Client: The target is a polyketide cyclase from Ectothiorhodospiraceae, with this sequence: MVKTSATAMIRRPTPVVFSFVVDDFVHNYPRWSPEVKSLKPLSEGPLVKGWRGRQMRVDQGRRTTTDFEVVALEPHEHIGFQGVKDPYYIDFWFTAEGDGITRLTFRFELGQLGLAFRPFEKLITHAVQTGVDRVARNLKQLVESETPDPARAPSGEQ

The starting antibody Fv, numbered sequentially along each chain, is: VH: EVQLVESGAEVKKPGSSVKVSCKASGGSFRNFAISWVRQAPGQGLEWMGRIIIIVNLARYAQKFQGRVTITADESTSTAYMELSSLRSEDTAVYYCARVDFTQTPAGLQYWGQGTTVTVSS VL: QSALTQPASVSGSLGQSVTISCTGTSSDVGGEYGVSWYQQHPGKAPNLMIYDTNPPSGVSNRFSGSKSGNTASLTISGLQAEDEADYYCSSIDSNANYVFGGGTKLTVL

Computed backbone of the complex, before any changes:
């Protein structure tokens, strides 16, 4: 089993960060993960448990199309996704740190495939961790540049 | 039955590139790792690299780093190996071989028939 | 050059046993994953004969593998004419890269 995670400290309150990731998911996911070239809702309405999406990704010249489902949703605290036909799990955890700061934890897991997978787990974990770290950094940059923070001075003070 | 079918023989000039295909059948393509192994005339087997389909992860032997690109297309269950800046010593038979992560140990149990690439001036 | 060392040739008589050695390092043959052995007849693709100690389904139990330290061995018992071929060992190293031996020509006398 491949287990990876990264954490980002985002200078915005948890409702703001959660709304960017969850409420605006269809718009924002391709922006923190540029490999996503097409994202289509398969369910109507906002993200709720059971909501499904279809993504087309291009990773290093390889085109794939996969379906995924929301399997957990706790407002302002957590959203979890699972691949419909693929053995992966994705989680976003939102923890208030005070002073209008959110600790975002992004977790990716790839489930066990079989005994032939074992020699490759460490290699895959290392490669996937690099991508997971980038997601956390992209989310911090996007949220902080694109959402208001009335508790902080306008840009230009540095 | 499980099969790996490679594209036909190629004759290439030095300095050019070659792209060999490997169409897989049997099992679920996304659960495969596809390796490329070459064999020059009268020589041994030489591992070139591998793509792990489910995570789109290609890794290359040091000798080929910078000249080889391994890719895959899930819609056609086909892997590709492209070798650039060809030289006469790249004349070889190029095999694809696979591991199915759900069924077998990491040994390369299934092989393509081989693609002969001849590089001549 | 190959990373794994095999003798260039071995020979044995019909019905006898032969052993082919494969020596590597602690990062490949001596690592935690099994050594594979491949048989190749002229003009044909290699065929997996052994992963670790035992043949896969459909391969004769006359073929067996063993490993001690950084050296693996392929043993073929009850030699038959069709066993005359080239034999390659292979290992997965600590970076999950395959490493092949230089090959051994088996002649059946």
């Amino acid at each position: 089993m491949v287990k990876t995670s990264a954490t980002a400290m985002i200078r915005r309150p948890t409702p703001v960060v959660f709304s960017f990731v969850v409420d605006d998911f269809v718009h924002n996911y391709p922006r923190w993960s540029p490999e996503v070239k097409s994202l289509k809702p398969l369910s109507e309405g906002p993200l709720v448990k059971g909501w499904r999406g279809r993504q087309m990704r291009v990773d290093q010249g390889r085109r794939t199309t996969t379906d995924f489902e929301v399997v957990a949703l706790e407002p302002h605290e957590h959203i979890g996704f699972q691949g419909v036909k693929d053995p992966y799990y994705i989680d976003f955890w939102f923890t208030a740190e005070g002073d209008g700061i959110t600790r975002l934890t992004f977790r990716f897991e790839l489930g066990q495939l079989g005994l032939a997978f074992r020699p490759f787990e460490k290699l895959i974990t290392h490669a996937v961790q690099t991508g997971v770290d980038r997601v956390a950094r992209n989310l911090k940059q996007l949220v902080e540049s694109e959402t208001p923070d009335p508790a902080r001075a306008p840009s230009g003070e540095q | 039955e499980v099969q790996l079918v490679e594209s036909g023989a190629e004759v290439k000039k030095p300095g050019s590139s070659v792209k060999v295909s490997c169409k897989a059948s049997g099992g679920s393509f996304r659960n495969f790792a596809i390796s490329w192994v070459r064999q020059a005339p009268g020589q041994g087997l030489e591992w070139m690299g591998r793509i792990i389909i489910i995570v789109n992860l290609a890794r290359y032997a040091q000798k080929f780093q910078g000249r080889v690109t391994i890719t895959a297309d899930e819609s056609t269950s086909t892997a590709y190996m492209e070798l650039s800046s060809l030289r006469s010593e790249d004349t070889a038979v190029y095999y694809c071989a696979r591991v199915d992560f759900t069924q077998t140990p990491a040994g390369l149990q299934y092989w393509g028939q081989g693609t002969t690439v001849t590089v001549s001036s | 050059q190959s990373a794994l060392t095999q003798p260039a040739s071995v020979s044995g008589s019909l019905g006898q046993s032969v052993t082919i050695s494969c020596t590597g390092t602690s990062s490949d043959v001596g690592g935690e994953y099994g050594v594979s052995w491949y048989q190749q007849h002229p003009g044909k693709a290699p065929n997996l004969m052994i992963y670790d100690t035992n043949p896969p389904s459909g391969v004769s139990n006359r073929f067996s593998g063993s490993k001690s330290g950084n050296t693996a061995s392929l043993t073929i018992s009850g030699l038959q004419a069709e066993d005359e071929a080239d034999y390659y060992c292979s290992s997965i190293d600590s970076n999950a890269n395959y490493v092949f031996g230089g090959g051994t020509k088996l002649t059946v006398l």

Consultant: Every structure and outcome here is computed, with a prediction model's score standing in for any laboratory measurement.

Client: What happens with tryptophan in place of VH Arg50 and methionine in place of VH Thr104?

Consultant: The design underperforms in silico, so the starting Fv remains our baseline, the best design so far. Arg50 lies against target Phe120, and Thr104 grazes target Ala116. The variant cannot be placed reliably. A bulky tryptophan might crowd Phe120, but either substitution could be responsible.

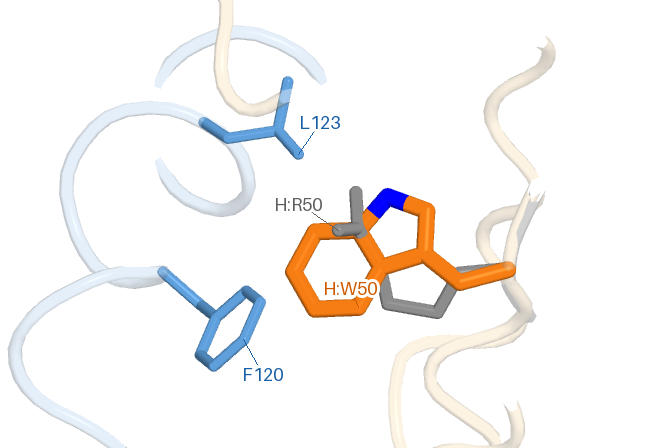
Tryptophan in place of VH Arg50, overlaid on the earlier pose near target Phe120 and Leu123, with the old side chain gray, the new one orange and target residues blue. These views use one predicted model apiece and draw its polar contacts as dashes; the text follows the consensus of the predictions, so the two can differ.

Client: And glycine in place of both VH Leu57 and VH Phe101, with phenylalanine in place of VL Tyr98?

Consultant: That is expected to be a far weaker binder. In the baseline, Leu57 meets target Leu123 and Ala127, Phe101 nestles against target Ala116, Phe117 and Phe120, and Tyr98 skims Phe120. No dependable pose emerges. Glycines remove hydrophobic surface and loosen loops, which plausibly accounts for the loss.

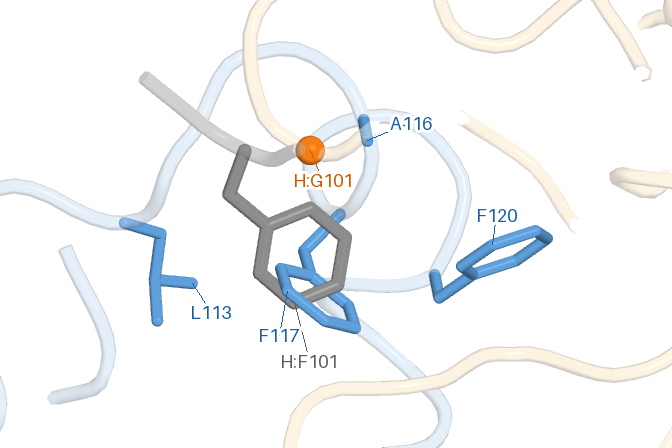
Glycine in place of VH Phe101, with target Leu113, Ala116, Phe117 and Phe120.

Client: What about phenylalanine in place of VH Asn31?

Consultant: It outperforms the baseline in silico and replaces it. Asn31 has no consistent contact, whereas the ring reaches target Pro87, Leu110 and Leu113. VL Ile92 also gains contact with target Phe120. The likely benefit is covering a nonpolar patch that a small polar amide leaves unused.

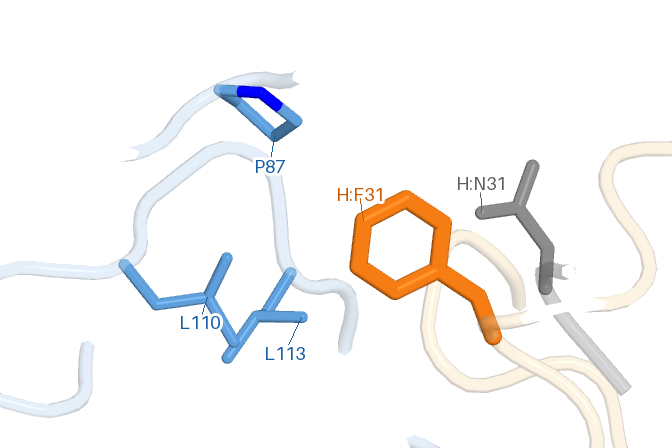
Phenylalanine in place of VH Asn31, with target Pro87, Leu110 and Leu113.

Client: How about tryptophan in place of VH Asn56 and leucine in place of VH Thr104?

Consultant: The pair is inferior by the score and is dropped. Trp56 still touches target Arg62 but lacks asparagine's hydrogen bond to the backbone of target Asp59. Leu104 only brushes target Leu115, where threonine rests more firmly, and VH Gln103 loses its backbone bond to target Ala116. The missing hydrogen bonds may explain the decline.

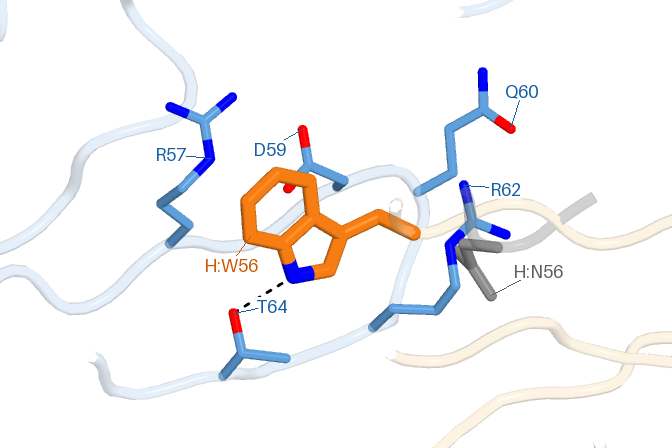
Tryptophan in place of VH Asn56, with target Asp59, Gln60 and Arg62.

Client: Suppose VH takes tyrosine in place of Phe31, methionine in place of Ile52 and lysine in place of Leu57?

Consultant: By the model, it is far less likely to bind. All the original residues face nonpolar target surface: Phe31 at the Pro87 patch, Ile52 at Phe120, Leu123 and Ile124, and Leu57 at Leu123. Burying a hydroxyl or a charge there could be costly, but the new pose is uncertain and no substitution can be singled out.

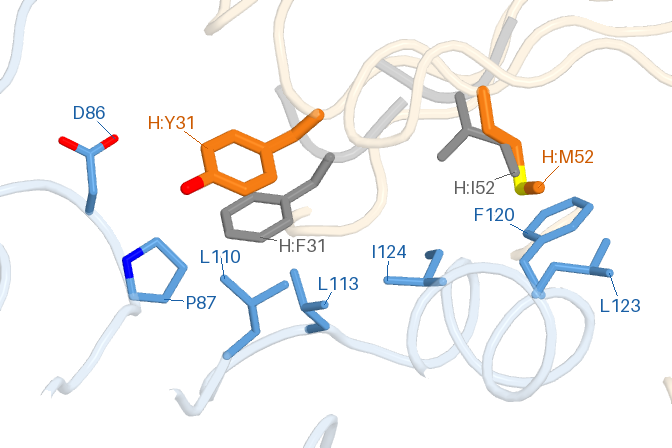
Methionine in place of VH Ile52 and tyrosine in place of VH Phe31, with target Pro87, Leu110, Phe120 and Ile124.

Client: What does proline in place of VH Phe31 do?

Consultant: It underperforms badly in silico, and the model finds no convincing complex. Proline cannot match the ring's reach across target Pro87, Leu110 and Leu113. Since the starting asparagine allows a pose without those contacts, proline probably also distorts the loop.

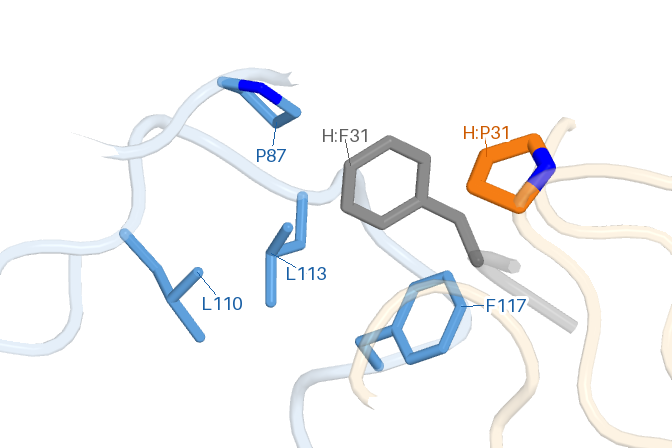
Proline in place of VH Phe31, with target Pro87, Leu110, Leu113 and Phe117.

Client: And arginine in place of VH Ile53?

Consultant: A much weaker binder is expected. Ile53 hydrogen-bonds through its backbone to target Arg62, a bond arginine could in principle keep. With no trustworthy pose, I can only infer that the added positive charge repels Arg62 or that isoleucine supports the loop's shape.

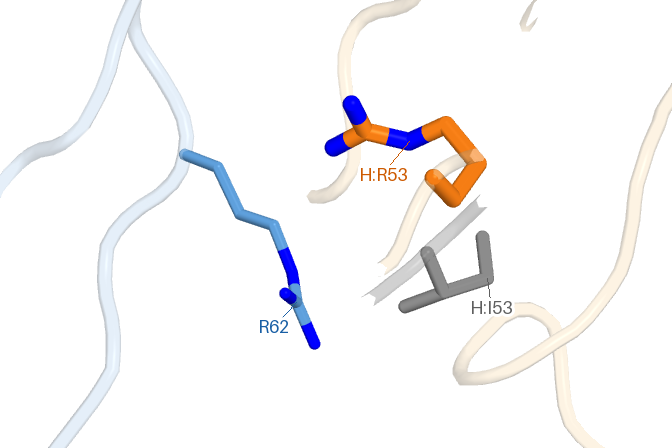
Arginine in place of VH Ile53, with target Arg62.

Client: What of glutamate in place of VH Ile52, isoleucine in place of VH Gln103 and valine in place of VL Ala96?

Consultant: This design is far inferior by the score, and its placement is unresolved. In the baseline, Ile52 and Ala96 both touch target Phe120, while Gln103 bonds to the backbone of target Ala116. A carboxylate facing that hydrophobic helix is a natural suspect, though the other substitutions may contribute.

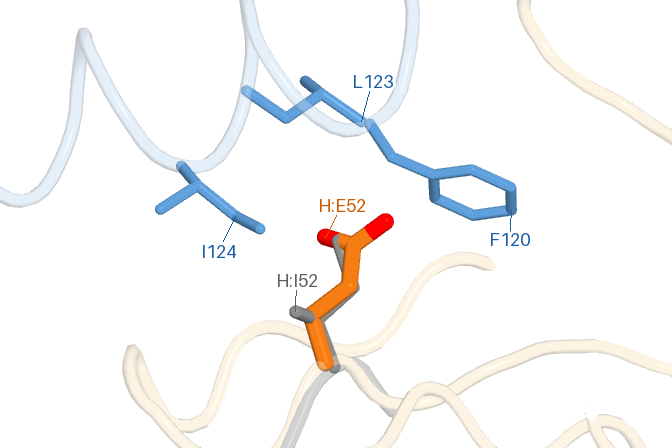
Glutamate in place of VH Ile52, with target Phe120, Leu123 and Ile124.

Client: How does serine in place of VH Asn56 fare?

Consultant: It is about level by the score, so asparagine stays. Serine preserves the hydrogen bond to the backbone of target Asp59 and adds another to target Arg62, while VH Val55 loses touch with target Ala127. Either small polar side chain seems to suit this polar edge.

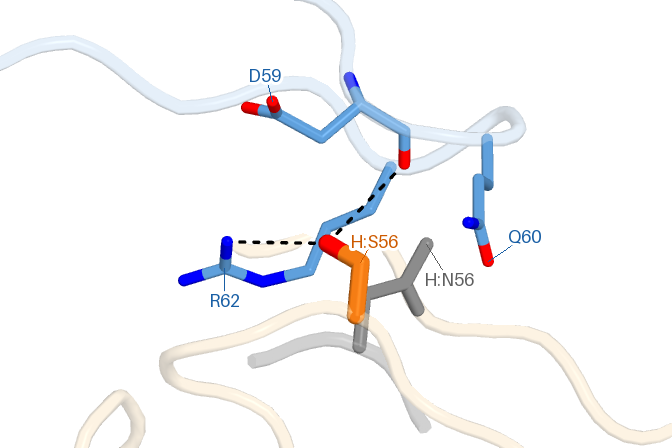
Serine in place of VH Asn56, with target Asp59, Gln60 and Arg62.

Client: And leucine in place of VH Arg30, phenylalanine in place of VH Ile54 and glutamine in place of VL Asn95?

Consultant: Together they make binding less likely, by the model. Leu30 gives up the salt bridge to target Asp86, and the bridge from VH Glu74 to target Arg62 disappears too, as does VH Phe31's contact with target Leu113. Position 54 still meets target Leu110, and position 95 still grazes target Leu123. Lost charge pairing is a plausible cause, though not an isolated one.

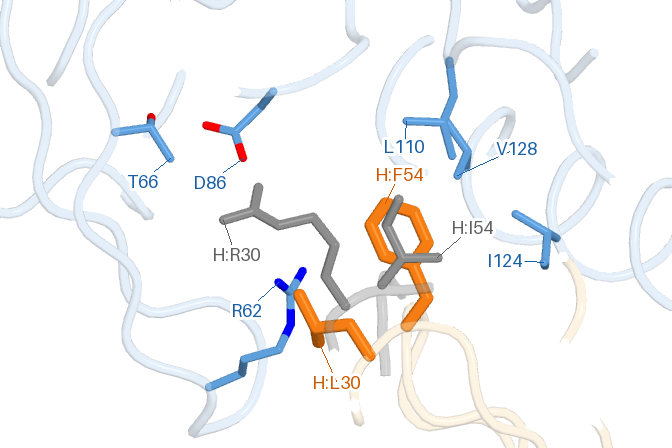
Phenylalanine in place of VH Ile54 and leucine in place of VH Arg30, with target Arg62, Asp86 and Leu110.

Client: What about asparagine in place of VH Arg30 and phenylalanine in place of VH Leu57?

Consultant: The design underperforms by a wide margin in silico and has no reliable pose. Neutral asparagine cannot reproduce the salt bridge to target Asp86, and a ring may fit poorly where leucine meets target Leu123. Either or both could matter.

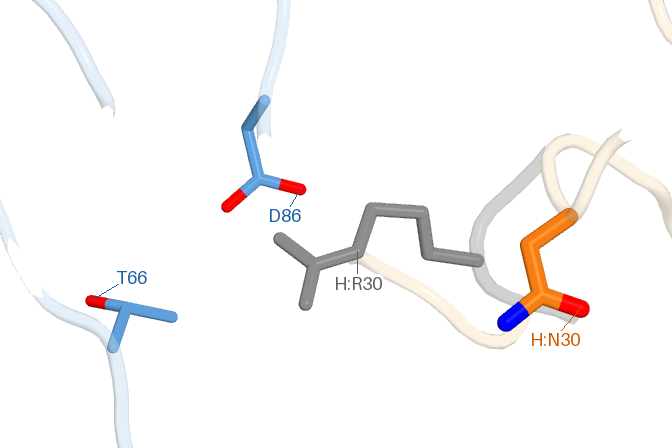
Asparagine in place of VH Arg30, overlaid on the earlier pose near target Thr66 and Asp86.

Client: Suppose we have glutamate in place of VH Gln103 and lysine in place of VH Thr104?

Consultant: This is expected to be a stronger binder and becomes the baseline. Glu103 keeps the backbone hydrogen bond to target Ala116 and also bonds to target Leu115. Lys104 trades threonine's packing against Leu115 for a backbone bond to Ala116. These links join main chains, so the pair may help by positioning the loop.

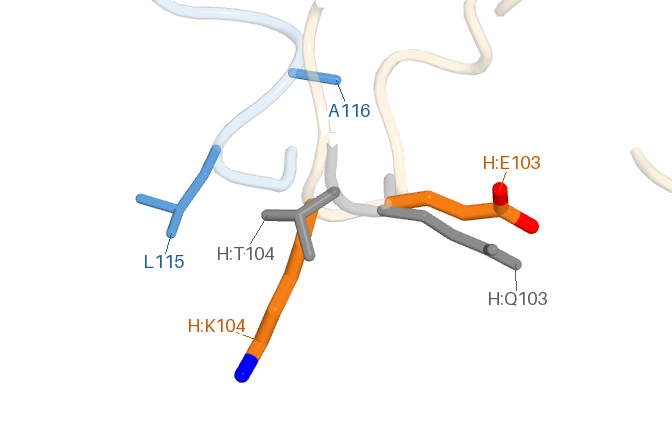
Glutamate in place of VH Gln103 and lysine in place of VH Thr104, with target Leu115 and Ala116.

Client: And proline in place of VH Ala106?

Consultant: It performs about the same in silico, and alanine is retained. Both residues rest against target Ala116 and Pro119. Elsewhere, VH Leu57 parts from target Leu123 and VH Ile54 from target Leu110, while VH Glu74 gains packing against target Arg62.

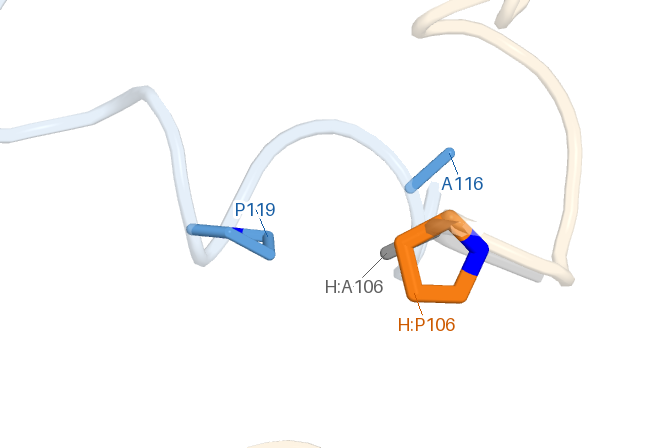
Proline in place of VH Ala106, with target Ala116 and Pro119.

Client: What comes of isoleucine in place of VH Val55?

Consultant: It is superior by the score and is carried forward. Both side chains meet target Ile124 and Ala127, so the extra carbon may simply fill that space better. VL Glu32 also gains a salt bridge to target Arg118, while VH Arg50 and Ile54 lose packing, so the cause may not be purely local.

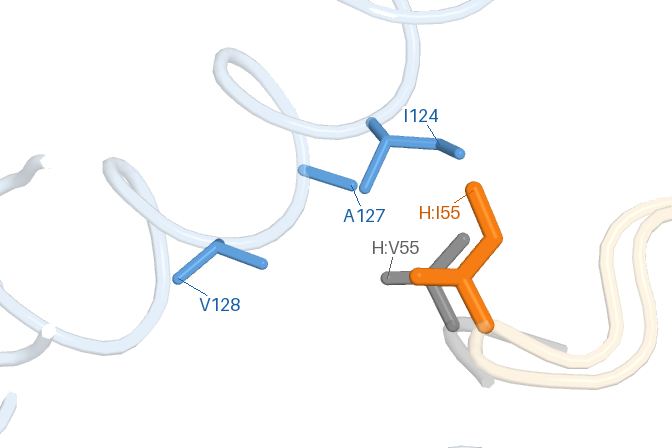
Isoleucine in place of VH Val55, with target Ile124, Ala127 and Val128.

Client: How about leucine in place of VH Phe101?

Consultant: By the model, it is about as likely to bind, so phenylalanine stays. Leucine keeps the backbone bond to target Gly114 and the contact with target Phe120, but no longer reaches target Phe117 or Ile124. An aromatic ring appears optional here.

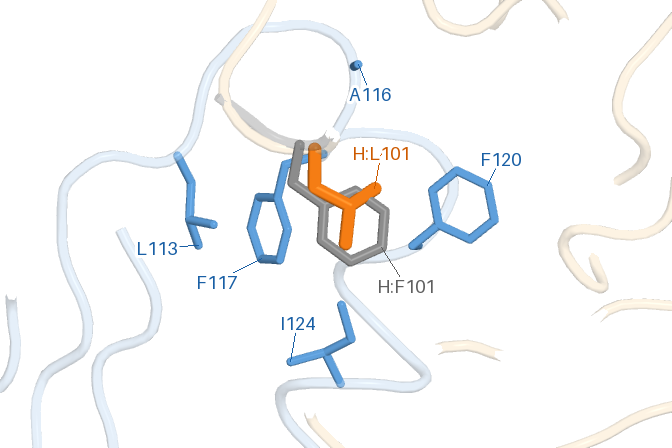
Leucine in place of VH Phe101, with target Phe117, Phe120 and Ile124.

Client: What if proline in place of VH Ala106 comes with leucine in place of VL Ile92?

Consultant: That combination is expected to be a weaker binder and is set aside. Both positions keep touching target Pro119, while target Phe120 loses VL Tyr98 and gains VH Arg50, so the contacts explain little. Suspicion falls on Leu92, although proline's neutral result comes from a different baseline.

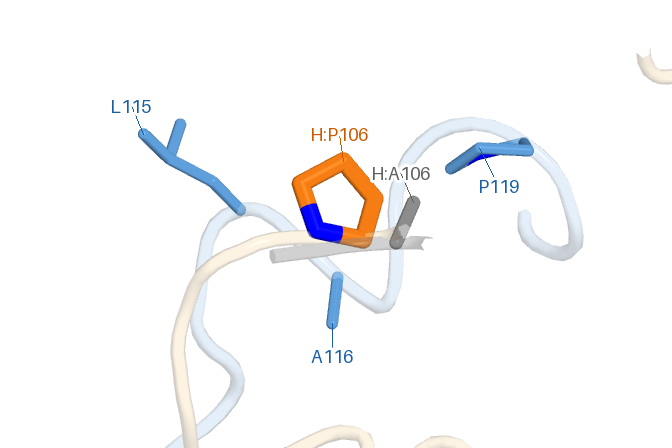
Proline in place of VH Ala106, with target Leu115, Ala116 and Pro119.

Client: And in VH, threonine in place of Leu57, isoleucine in place of Pro105 and alanine in place of Gly107?

Consultant: The design outperforms in silico and becomes the baseline. Its direct contacts do not show why: Thr57 lets go of target Leu123, Ile105 only skims target Ala116 as proline does, and position 107 remains without a regular partner. Elsewhere, VH Arg30 gains packing against target Asp86 and VH Ile54 against target Ile124, while VH Lys104 loses its backbone bond. The loops may be settling differently.

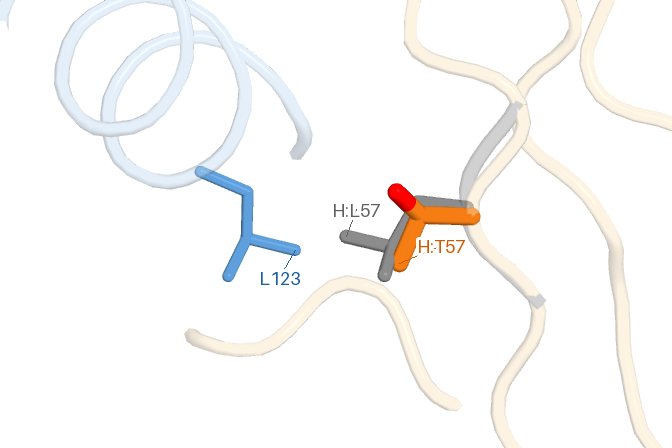
Threonine in place of VH Leu57, with target Leu123.

Client: Which design is best overall?

Consultant: That latest baseline, which is far superior to the start by the score and has a confidently predicted interface. It carries VH Phe31, Ile55, Thr57, Glu103, Lys104, Ile105 and Ala107, with VL unchanged: VH: EVQLVESGAEVKKPGSSVKVSCKASGGSFRFFAISWVRQAPGQGLEWMGRIIIIINTARYAQKFQGRVTITADESTSTAYMELSSLRSEDTAVYYCARVDFTEKIAALQYWGQGTTVTVSS VL: QSALTQPASVSGSLGQSVTISCTGTSSDVGGEYGVSWYQQHPGKAPNLMIYDTNPPSGVSNRFSGSKSGNTASLTISGLQAEDEADYYCSSIDSNANYVFGGGTKLTVL

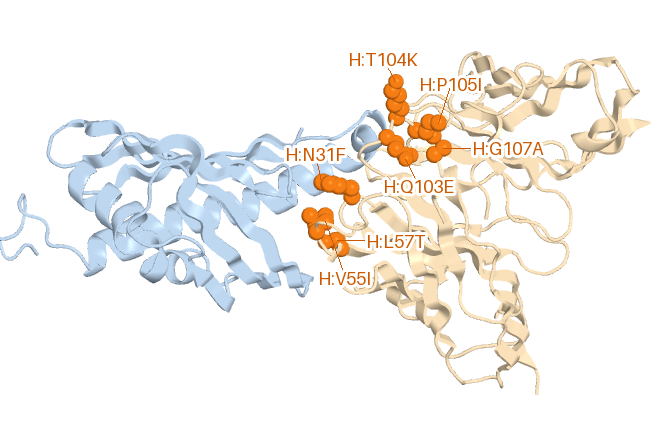
The whole final complex, with the target pale blue, the binder pale orange and side chains that differ from the start as orange spheres.

Client: So what does this target want from a binder?

Consultant: The predictions favor a hydrophobic center with polar edges. VH Phe31 covers target Pro87, Leu110 and Leu113, and VH Ile55 meets target Ile124 and Ala127; each helps as a lone substitution. Target Phe120 is cradled by nonpolar groups, including VH Ile52 and phenylalanine or leucine at VH 101, while VL Tyr33 and Ile92 cover target Pro119. The backbones of VH 101 and 103 bond along target Gly114 to Ala116.

At the edges, the predictions favor a small polar residue at VH 56 and salt bridges from VH Arg30 to target Asp86 and VH Glu74 to target Arg62. VH 57 need not contact the target. They argue most clearly against proline at VH 31 and arginine at VH 53. From combined substitutions only, they also caution against charge at VH 52, glycine at VH 101, tryptophan at VH 50 or 56, and giving up VH Arg30.